How can an antibody grip a surface where greasy side chains, exposed backbone and charged groups lie side by side? This site, on a DUF3617 domain-containing protein from Massilia, mixes all three across strands and loops. Every structure and every verdict on binding here comes from prediction, not measurement.

Target: MKTIVLLGVLLSLASMAPANSQEDASGYTTLKGAYRTYSRGIGDPGDPTAADTKIMFSIDGKAAREMFDAMGKDVKDACTEGTGTRVRTKDQERLWCSRSKQGVYSCNFGFDLKSGKSIGGIVC

Starting antibody Fv: VH: QVQLVQSGAEVKKPGASVKVSCKASGYDIELYAHNWMRQAPGQGLEWMGWIYARNLETTYADKFQGRVTFTLDTSISTAYMELSRLRSDDTAVYYCARSLMFPGIPLQLDIWGQGTLVTVSS VL: DVVMTQSPLSLPVTLGQPASISCRSSQSVLTKNGANLLHWYLQKPGQSPQLLIYEAEYRASGVPDRFSGSGSGTDFTLKISRVEAEDVGVYYCMQSFKGLITFGQGTKLEIK

Structure prediction before any mutation:
């Protein structure tokens, strides 16, 4: 960081610095996604409740693309075969990422909240 | 209450287009795909495809690829199906229905619209 | 594509008697986590379809317990233990396993 300025008009306590538009110093980037809690099957049509014991996440955008790009080679996926969707997985499909034919990235994963174990976030 | 309400009946000539609306209420549409089906008189149900509200991804059944377009206006929670170059055998009741959506995978169609009759005649 | 085949296509039943409808898929619809992506709908005369059974075996909200679903993989059955007058209509099975939805041909249930 550089900065400030102390310039002619200076009158003050400051110095010169260029503005920087990079993300905050924590190194975190915001992301977009959704989550859903559930207790039985992941496709349970009931609304989430406070008694639910499992959670699934679906994230998209830049984070999903970076994850997909880092996950090695495409794999065959029976549920999306023939649709043009490319799939990459880790941990026995508990981490599941895709790139649709239209170029949209999505990653799905989830946890059992009682044990803390990864249980995946996709039905296939 | 959770419901899907469709636009009214349409009468069209061959070669025209029709646009059917499906307004959602009572739920967060971002978790759902909106599916379109049709049913010709006396016939069974035929799936036409879906649109996923979260990212506007679409899938069209092969039979309709190139003639059908799904759109969604999230500001008014309304899905649209437009079918072009209509033929007499496009006469049917058109339904919208929602499903929870996983990437590429719709689940059961738990809520259906009331249907929209589209008649294509000379 | 996954082809769904129902039998019978026409099912006349005496009021109060049981009914059974078969649905067979050309490919398994059983997911790796044990869910069968096979669903049943009833379309009553003049109405839109309504969900009866999801994931082969679970009744949707408000569906009477005389309806039950069973089966796995490729062979599925819908049963009605005692047919009532309001059960008249066309029953459809539907798979959603391949990301492309397909319906069976429908089974028309009528009271004799």
């Amino acid at each position: 960081m550089k900065t400030i300025v102390l310039l002619g008009v200076l009158l003050s306590l400051a110095s010169m610095a260029p503005a920087n538009s990079q993300e905050d110093a924590s190194g975190y980037t915001t992301l977009k996604g959704a989550y859903r809690t559930y207790s039985r099957g992941i496709g349970d049509p009931g609304d989430p409740t406070a008694a639910d014991t499992k959670i699934m996440f679906s994230i998209d955008g830049k984070a999903a693309r970076e994850m997909f790009d880092a996950m090695g080679k495409d794999v065959k996926d029976a549920c999306t075969e023939g649709t043009g969707t490319r799939v990459r997985t880790k941990d026995q499909e508990r981490l599941w990422c895709s790139r649709s034919k239209q170029g949209v990235y999505s990653c799905n994963f989830g946890f059992d909240l009682k044990s803390g174990k990864s249980i995946g976030g996709i039905v296939c | 209450q959770v419901q899907l309400v469709q636009s009214g009946a349409e009468v069209k000539k061959p070669g025209a287009s029709v646009k059917v609306s499906c307004k959602a209420s009572g739920y967060d549409i971002e978790l759902y795909a909106h599916n379109w089906m049709r049913q010709a008189p006396g016939q069974g149900l035929e799936w036409m495809g879906w649109i996923y509200a979260r990212n506007l991804e679409t899938t069209y059944a092969d039979k309709f690829q190139g003639r059908v377009t799904f759109t969604l206006d999230t500001s008014i929670s309304t899905a649209y199906m437009e079918l072009s170059r209509l033929r007499s055998d496009d006469t049917a009741v058109y339904y919208c229905a929602r499903s929870l959506m996983f990437p590429g995978i719709p689940l059961q169609l738990d809520i259906w619209g009331q249907g929209t009759l589209v008649t294509v005649s000379s | 594509d996954v082809v769904m085949t129902q039998s019978p296509l026409s099912l006349p039943v005496t009021l109060g008697q049981p009914a059974s409808i078969s649905c067979r898929s050309s490919q398994s619809v059983l997911t790796k986590n044990g869910a069968n992506l096979l669903h049943w709908y009833l379309q009553k005369p003049g109405q839109s379809p309504q969900l009866l059974i999801y994931e082969a075996e679970y009744r949707a909200s408000g569906v009477p317990d005389r309806f039950s679903g069973s089966g796995s993989g490729t062979d599925f059955t819908l049963k009605i233990s005692r047919v009532e007058a309001e059960d008249v209509g066309v029953y459809y099975c539907m798979q959603s396993f391949k990301g492309l939805i397909t319906f069976g041909q429908g089974t028309k249930l009528e009271i004799k």

H: and L: mark the binder's heavy and light chains, each numbered sequentially; target residues have no prefix. The starting design is the first running best.

## Candidate 1: a framework tyrosine

Q: What does L:Tyr54→Glu do?

A: It is predicted to impair binding. The tyrosine rests against Pro45, a nonpolar contact that glutamate probably replaces poorly, but the new pose is too uncertain to interpret.

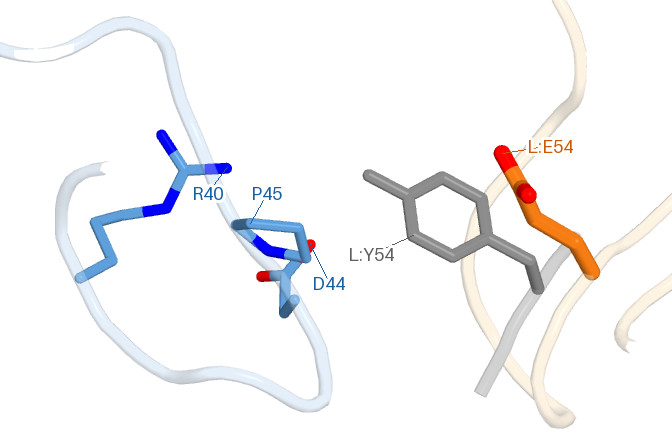
L:Tyr54→Glu near Arg40, Asp44 and Pro45, with the old side chain gray, the new one orange and target residues blue. Only one of the repeated predictions is pictured each time, with dashes for its possible hydrogen bonds; the text follows the consensus of the predictions, so the two can differ.

## Candidate 2: neighbors in CDR-H3

Q: How does H:Phe102→Tyr + H:Pro103→Arg fare?

A: Predicted affinity is far higher, making this the running best. Tyrosine keeps phenylalanine's contacts with Met56 and Ile122 and hydrogen-bonds to the Gly121 backbone. Arginine, like proline, touches Trp96 and Ile122, but adds salt bridges to Asp77 and Glu93 and a hydrogen bond to the Ile122 backbone. Either swap could drive the gain.

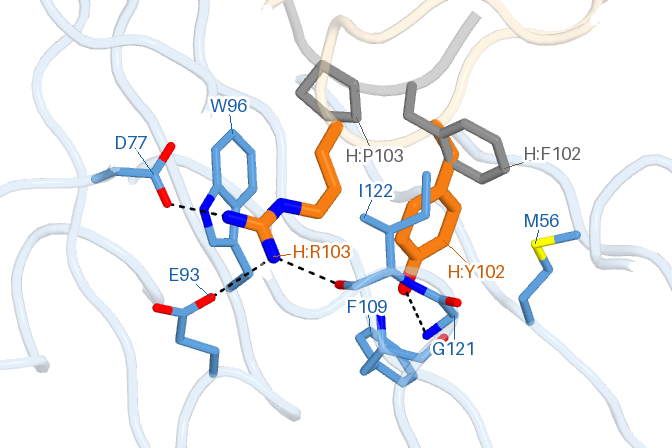
H:Phe102→Tyr + H:Pro103→Arg among Met56, Asp77, Glu93, Trp96 and Ile122.

## Candidate 3: two smaller residues

Q: What follows from H:Tyr102→Val + L:Lys98→Gly?

A: The modelled interface deteriorates sharply. Valine reaches only Ile122, giving up Met56, Asn108 and Gly121, while glycine loses lysine's faint contact with Ala78 and Cys79. The missing ring is the likelier cause, though neither swap is isolated.

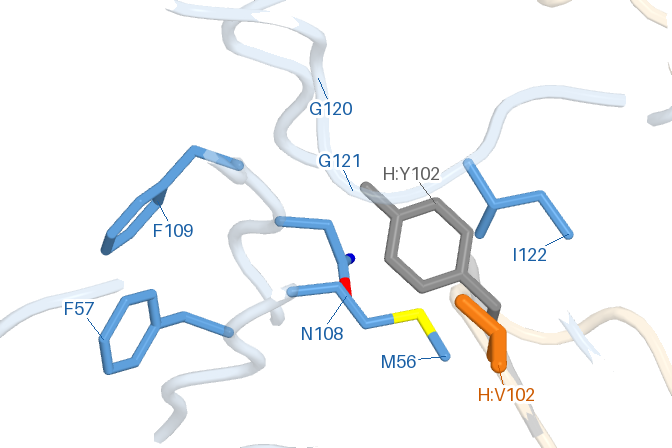
H:Tyr102→Val near Met56, Asn108, Gly121 and Ile122.

## Candidate 4: aromatic to aliphatic

Q: What about H:Tyr102→Leu alone?

A: It is predicted to bind more weakly. Leucine meets Ile42, Met56 and Ile122, but lacks the contact with Asn108 and the hydrogen bond to Gly121. Hydrophobicity alone seems insufficient here.

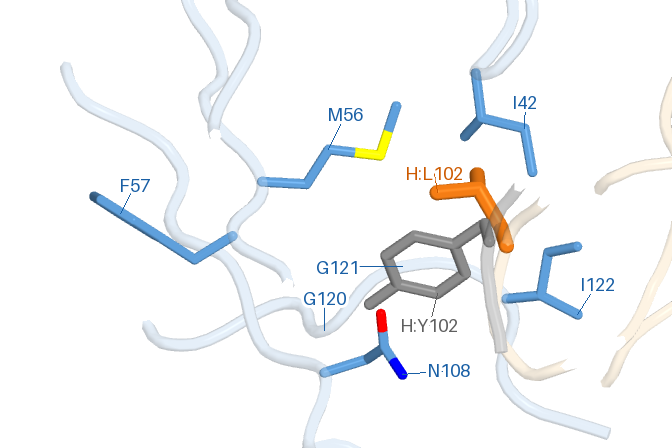
H:Tyr102→Leu beside Ile42, Met56 and Ile122.

## Candidate 5: charge in CDR-H2

Q: How does H:Arg54→Glu affect binding?

A: Predicted affinity is lower. Arginine's salt bridge to Asp60 disappears, glutamate finds no stable partner, and the binder shifts, losing contacts with Val104 and Arg36. The lost charge pair is a plausible cause.

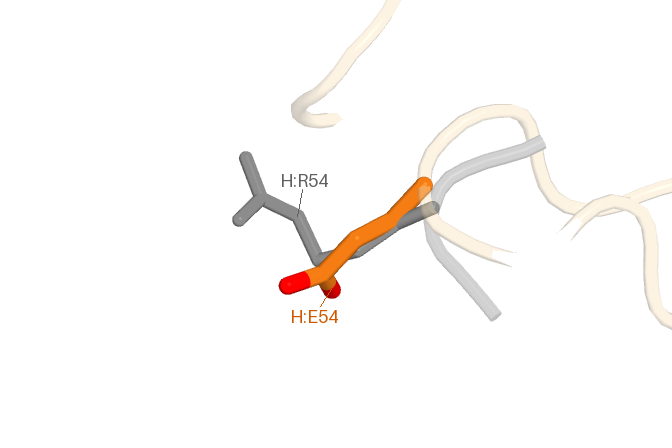
H:Arg54→Glu, with the old binder laid onto the new pose.

## Candidate 6: polar to nonpolar

Q: What happens with H:Asn55→Leu?

A: Predicted affinity is about the same, so the running best stands. Both side chains lie against Val104, and extra hydrophobicity apparently buys little at this CDR-H2 position.

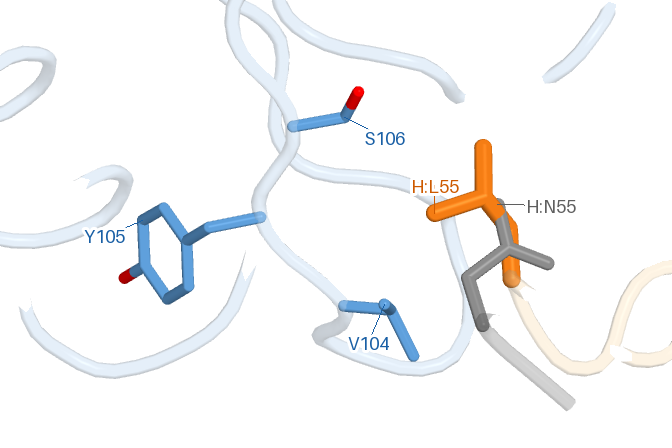
H:Asn55→Leu near Val104, Tyr105 and Ser106.

## Candidate 7: an acid and an indole

Q: Where does H:Arg103→Asp + L:Tyr54→Trp lead?

A: The pair is predicted to impair binding. Aspartate only grazes Ile122 and Val123, losing arginine's salt bridges and Trp96 contact, and the pose moves. Tryptophan keeps tyrosine's contacts from Gly43 to Pro45 and adds Arg40 and Gly41. An acid probably suits the neighborhood of Asp77 and Glu93 poorly, but the two effects cannot be separated.

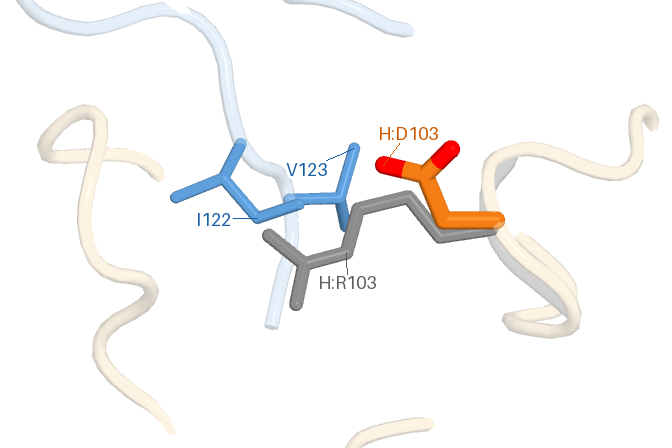
H:Arg103→Asp near Ile122 and Val123, with the old binder overlaid on the new pose.

## Candidate 8: leucine in CDR-H2

Q: How does H:Arg54→Leu compare with the running best?

A: The modelled interface deteriorates. Leucine cannot pair with Asp60 and makes no lasting target contact. Since neutral and acidic replacements both fall short, the salt bridge itself appears valuable.

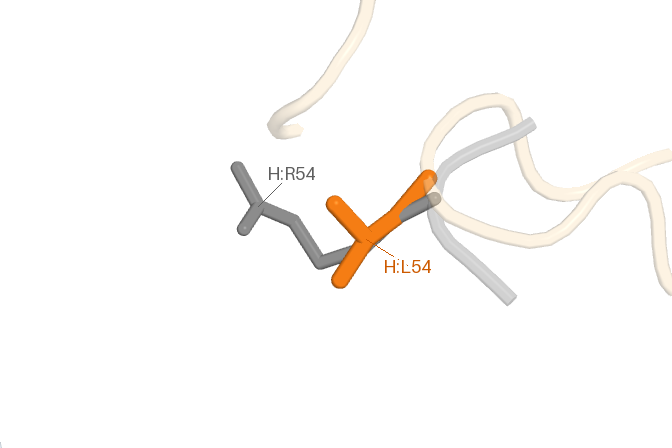
H:Arg54→Leu, with the old binder superimposed on the new pose.

## Candidate 9: a proline

Q: What does H:Gln108→Pro do?

A: It is predicted to bind more tightly and becomes the running best. Proline gives up a hydrogen bond to the Gly43 backbone but stays against that residue, which H:Leu107 now touches too. Its rigidity may hold CDR-H3 in a useful shape.

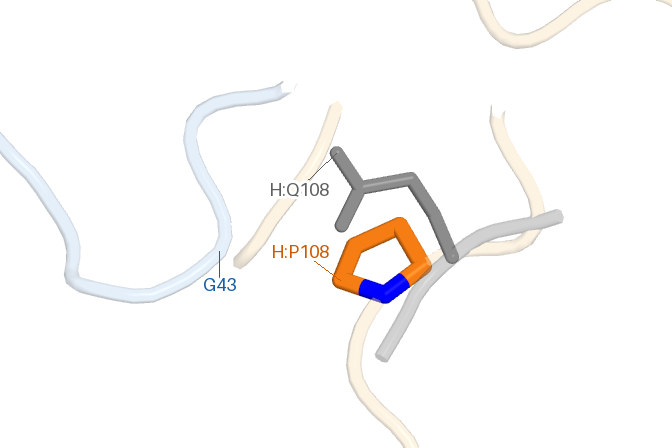
H:Gln108→Pro beside Gly43.

## Candidate 10: two larger residues

Q: How does H:Leu107→Phe + L:Gly99→Ala turn out?

A: Predicted affinity is much lower. Phenylalanine touches Ile42 and Gly43 just as leucine does, and alanine skims Thr83 as well as Cys79. Elsewhere, H:Tyr102 loses its hydrogen bond to the Gly120 backbone. Bulk from either swap may disturb the fit, but the local contacts explain little.

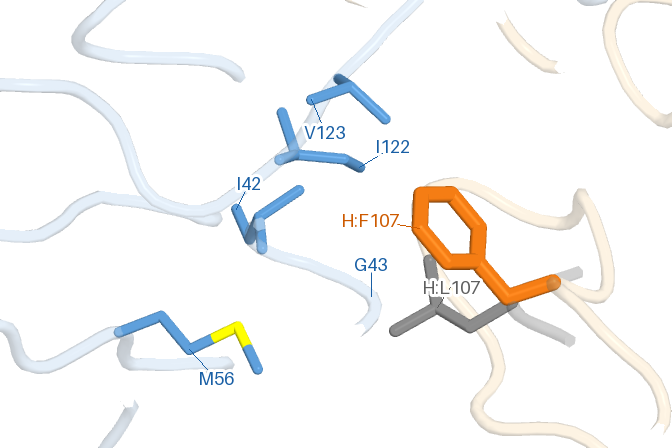
H:Leu107→Phe near Ile42, Gly43 and Met56.

## Candidate 11: aromatic to basic

Q: What comes of H:Tyr102→Arg?

A: It is predicted to bind far more weakly. Tyrosine nestles among Ile42, Met56 and Ile122, where burying a charge is probably costly. The variant has no reliable pose to confirm this.

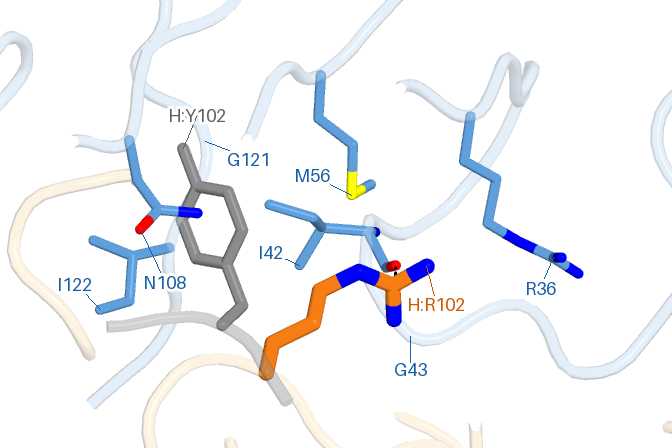
H:Tyr102→Arg near Arg36, Ile42, Met56 and Ile122.

## Candidate 12: a ring in CDR-L1

Q: What is the effect of L:Lys32→Trp?

A: The modelled interface deteriorates greatly. The backbone hydrogen bond with Val123 survives, but the Glu93 salt bridge and Cys124 contact go. A bulky neutral ring seems a poor substitute for a flexible cation.

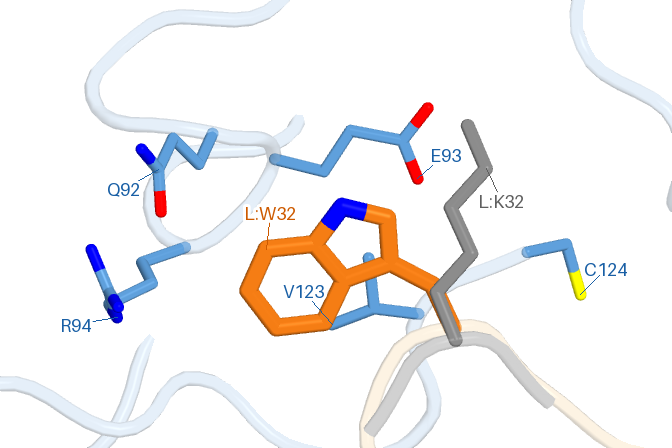
L:Lys32→Trp beside Glu93, Val123 and Cys124.

## Candidate 13: an amide in CDR-L3

Q: How does L:Lys98→Gln fare?

A: Predicted binding is essentially unchanged, and lysine stays. Lysine only brushes Ala78, Cys79 and Glu81, while glutamine settles against Cys79. This charge looks dispensable.

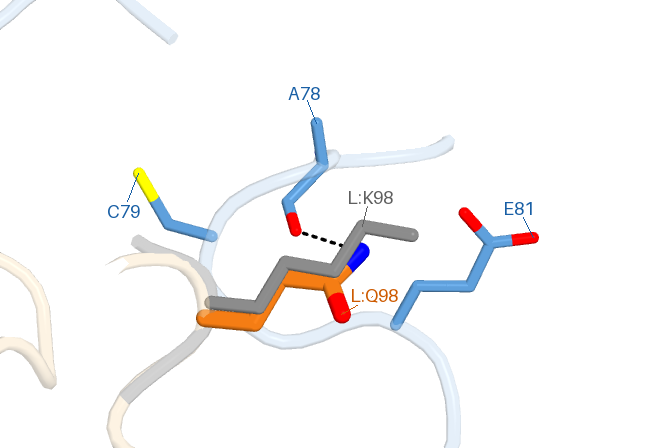
L:Lys98→Gln near Ala78, Cys79 and Glu81.

## Candidate 14: the hydroxyl

Q: What does H:Tyr102→Phe show?

A: Predicted affinity holds about level, and tyrosine stays. Phenylalanine loses the hydrogen bond to Gly120 but keeps the packing and also touches Phe109 and Gly121. The ring apparently matters more than the hydroxyl, suggesting that H:Arg103 supplies much of candidate 2's gain.

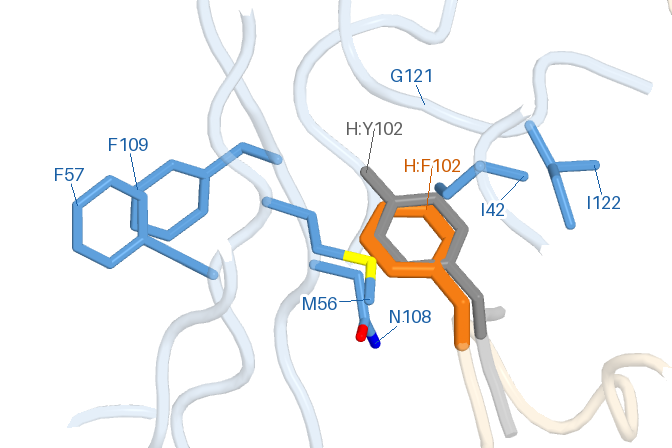
H:Tyr102→Phe among Ile42, Met56, Phe109 and Ile122.

## Candidate 15: the base of CDR-H3

Q: What happens with H:Asp110→Ile?

A: It is predicted to impair binding severely. Both residues touch Pro45, yet the binder moves and CDR-H2 loses contacts with Ser58 and Val104. The local contact does not explain this; aspartate may support the loop's conformation.

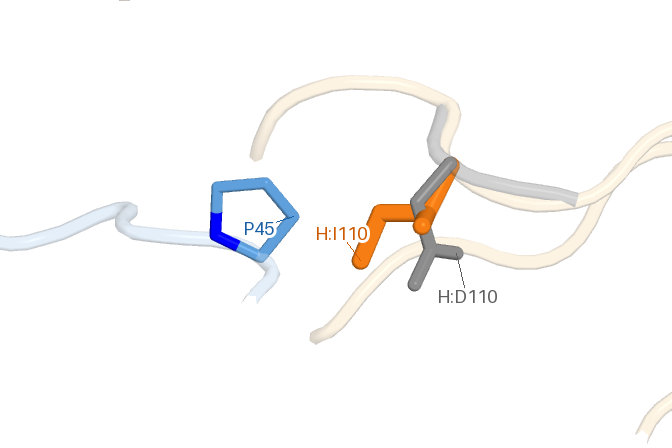
H:Asp110→Ile beside Pro45, with the old binder laid onto the new pose.

## Candidate 16: glycine to an amide

Q: How does H:Gly104→Gln affect binding?

A: The modelled interface improves, and the swap is kept. Glycine hardly reaches Thr80 and Trp96, whereas glutamine lies against Thr80 and Thr85 and hydrogen-bonds to the latter. Meanwhile, H:Arg103 trades its salt bridges for hydrogen bonds to the backbone of Arg94, Asn108 and Gly120. Both changes may contribute.

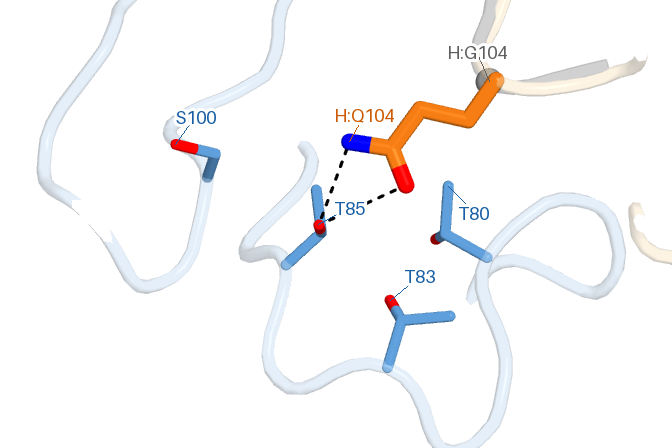
H:Gly104→Gln near Thr80, Thr83, Thr85 and Ser100.

## What this target wants

The overall best carries H:Phe102→Tyr + H:Pro103→Arg + H:Gly104→Gln + H:Gln108→Pro and is predicted to bind far more tightly than the start.

Final design: VH: QVQLVQSGAEVKKPGASVKVSCKASGYDIELYAHNWMRQAPGQGLEWMGWIYARNLETTYADKFQGRVTFTLDTSISTAYMELSRLRSDDTAVYYCARSLMYRQIPLPLDIWGQGTLVTVSS VL: DVVMTQSPLSLPVTLGQPASISCRSSQSVLTKNGANLLHWYLQKPGQSPQLLIYEAEYRASGVPDRFSGSGSGTDFTLKISRVEAEDVGVYYCMQSFKGLITFGQGTKLEIK

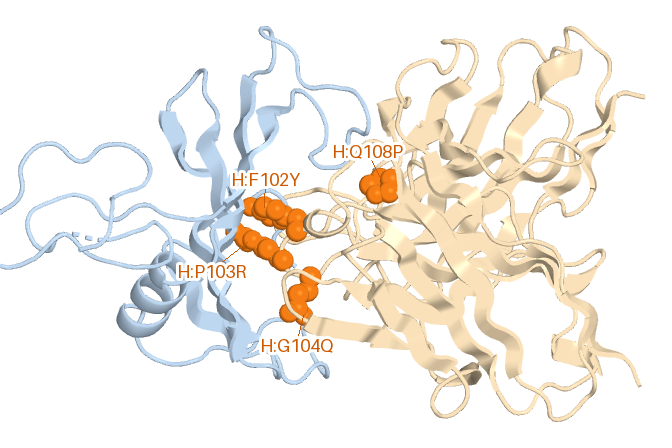
The whole final complex, with the target pale blue, the binder pale orange and side chains that differ from the start as orange spheres.

The predictions favor an interface built around CDR-H3. It wants an aromatic ring, tyrosine or phenylalanine, at H:102 against Ile42, Met56 and Ile122. Beside that, it favors a long hydrogen-bond donor, arginine, at H:103 and a polar amide at H:104 that reaches Thr85. Proline suits H:108, next to Gly43.

Two positive charges appear to anchor the flanks: H:Arg54 against Asp60 and L:Lys32 against Glu93. The predictions also favor keeping L:Tyr54 and H:Asp110 beside Pro45, whereas H:55 and L:98 each tolerate the single swap tried.

They argue against aliphatic or positively charged side chains at H:102, removing either flanking charge, glutamate at L:54 and isoleucine at H:110. An acid at H:103 and extra bulk at H:107 or L:99 also look unfavorable, though that evidence comes only from paired swaps.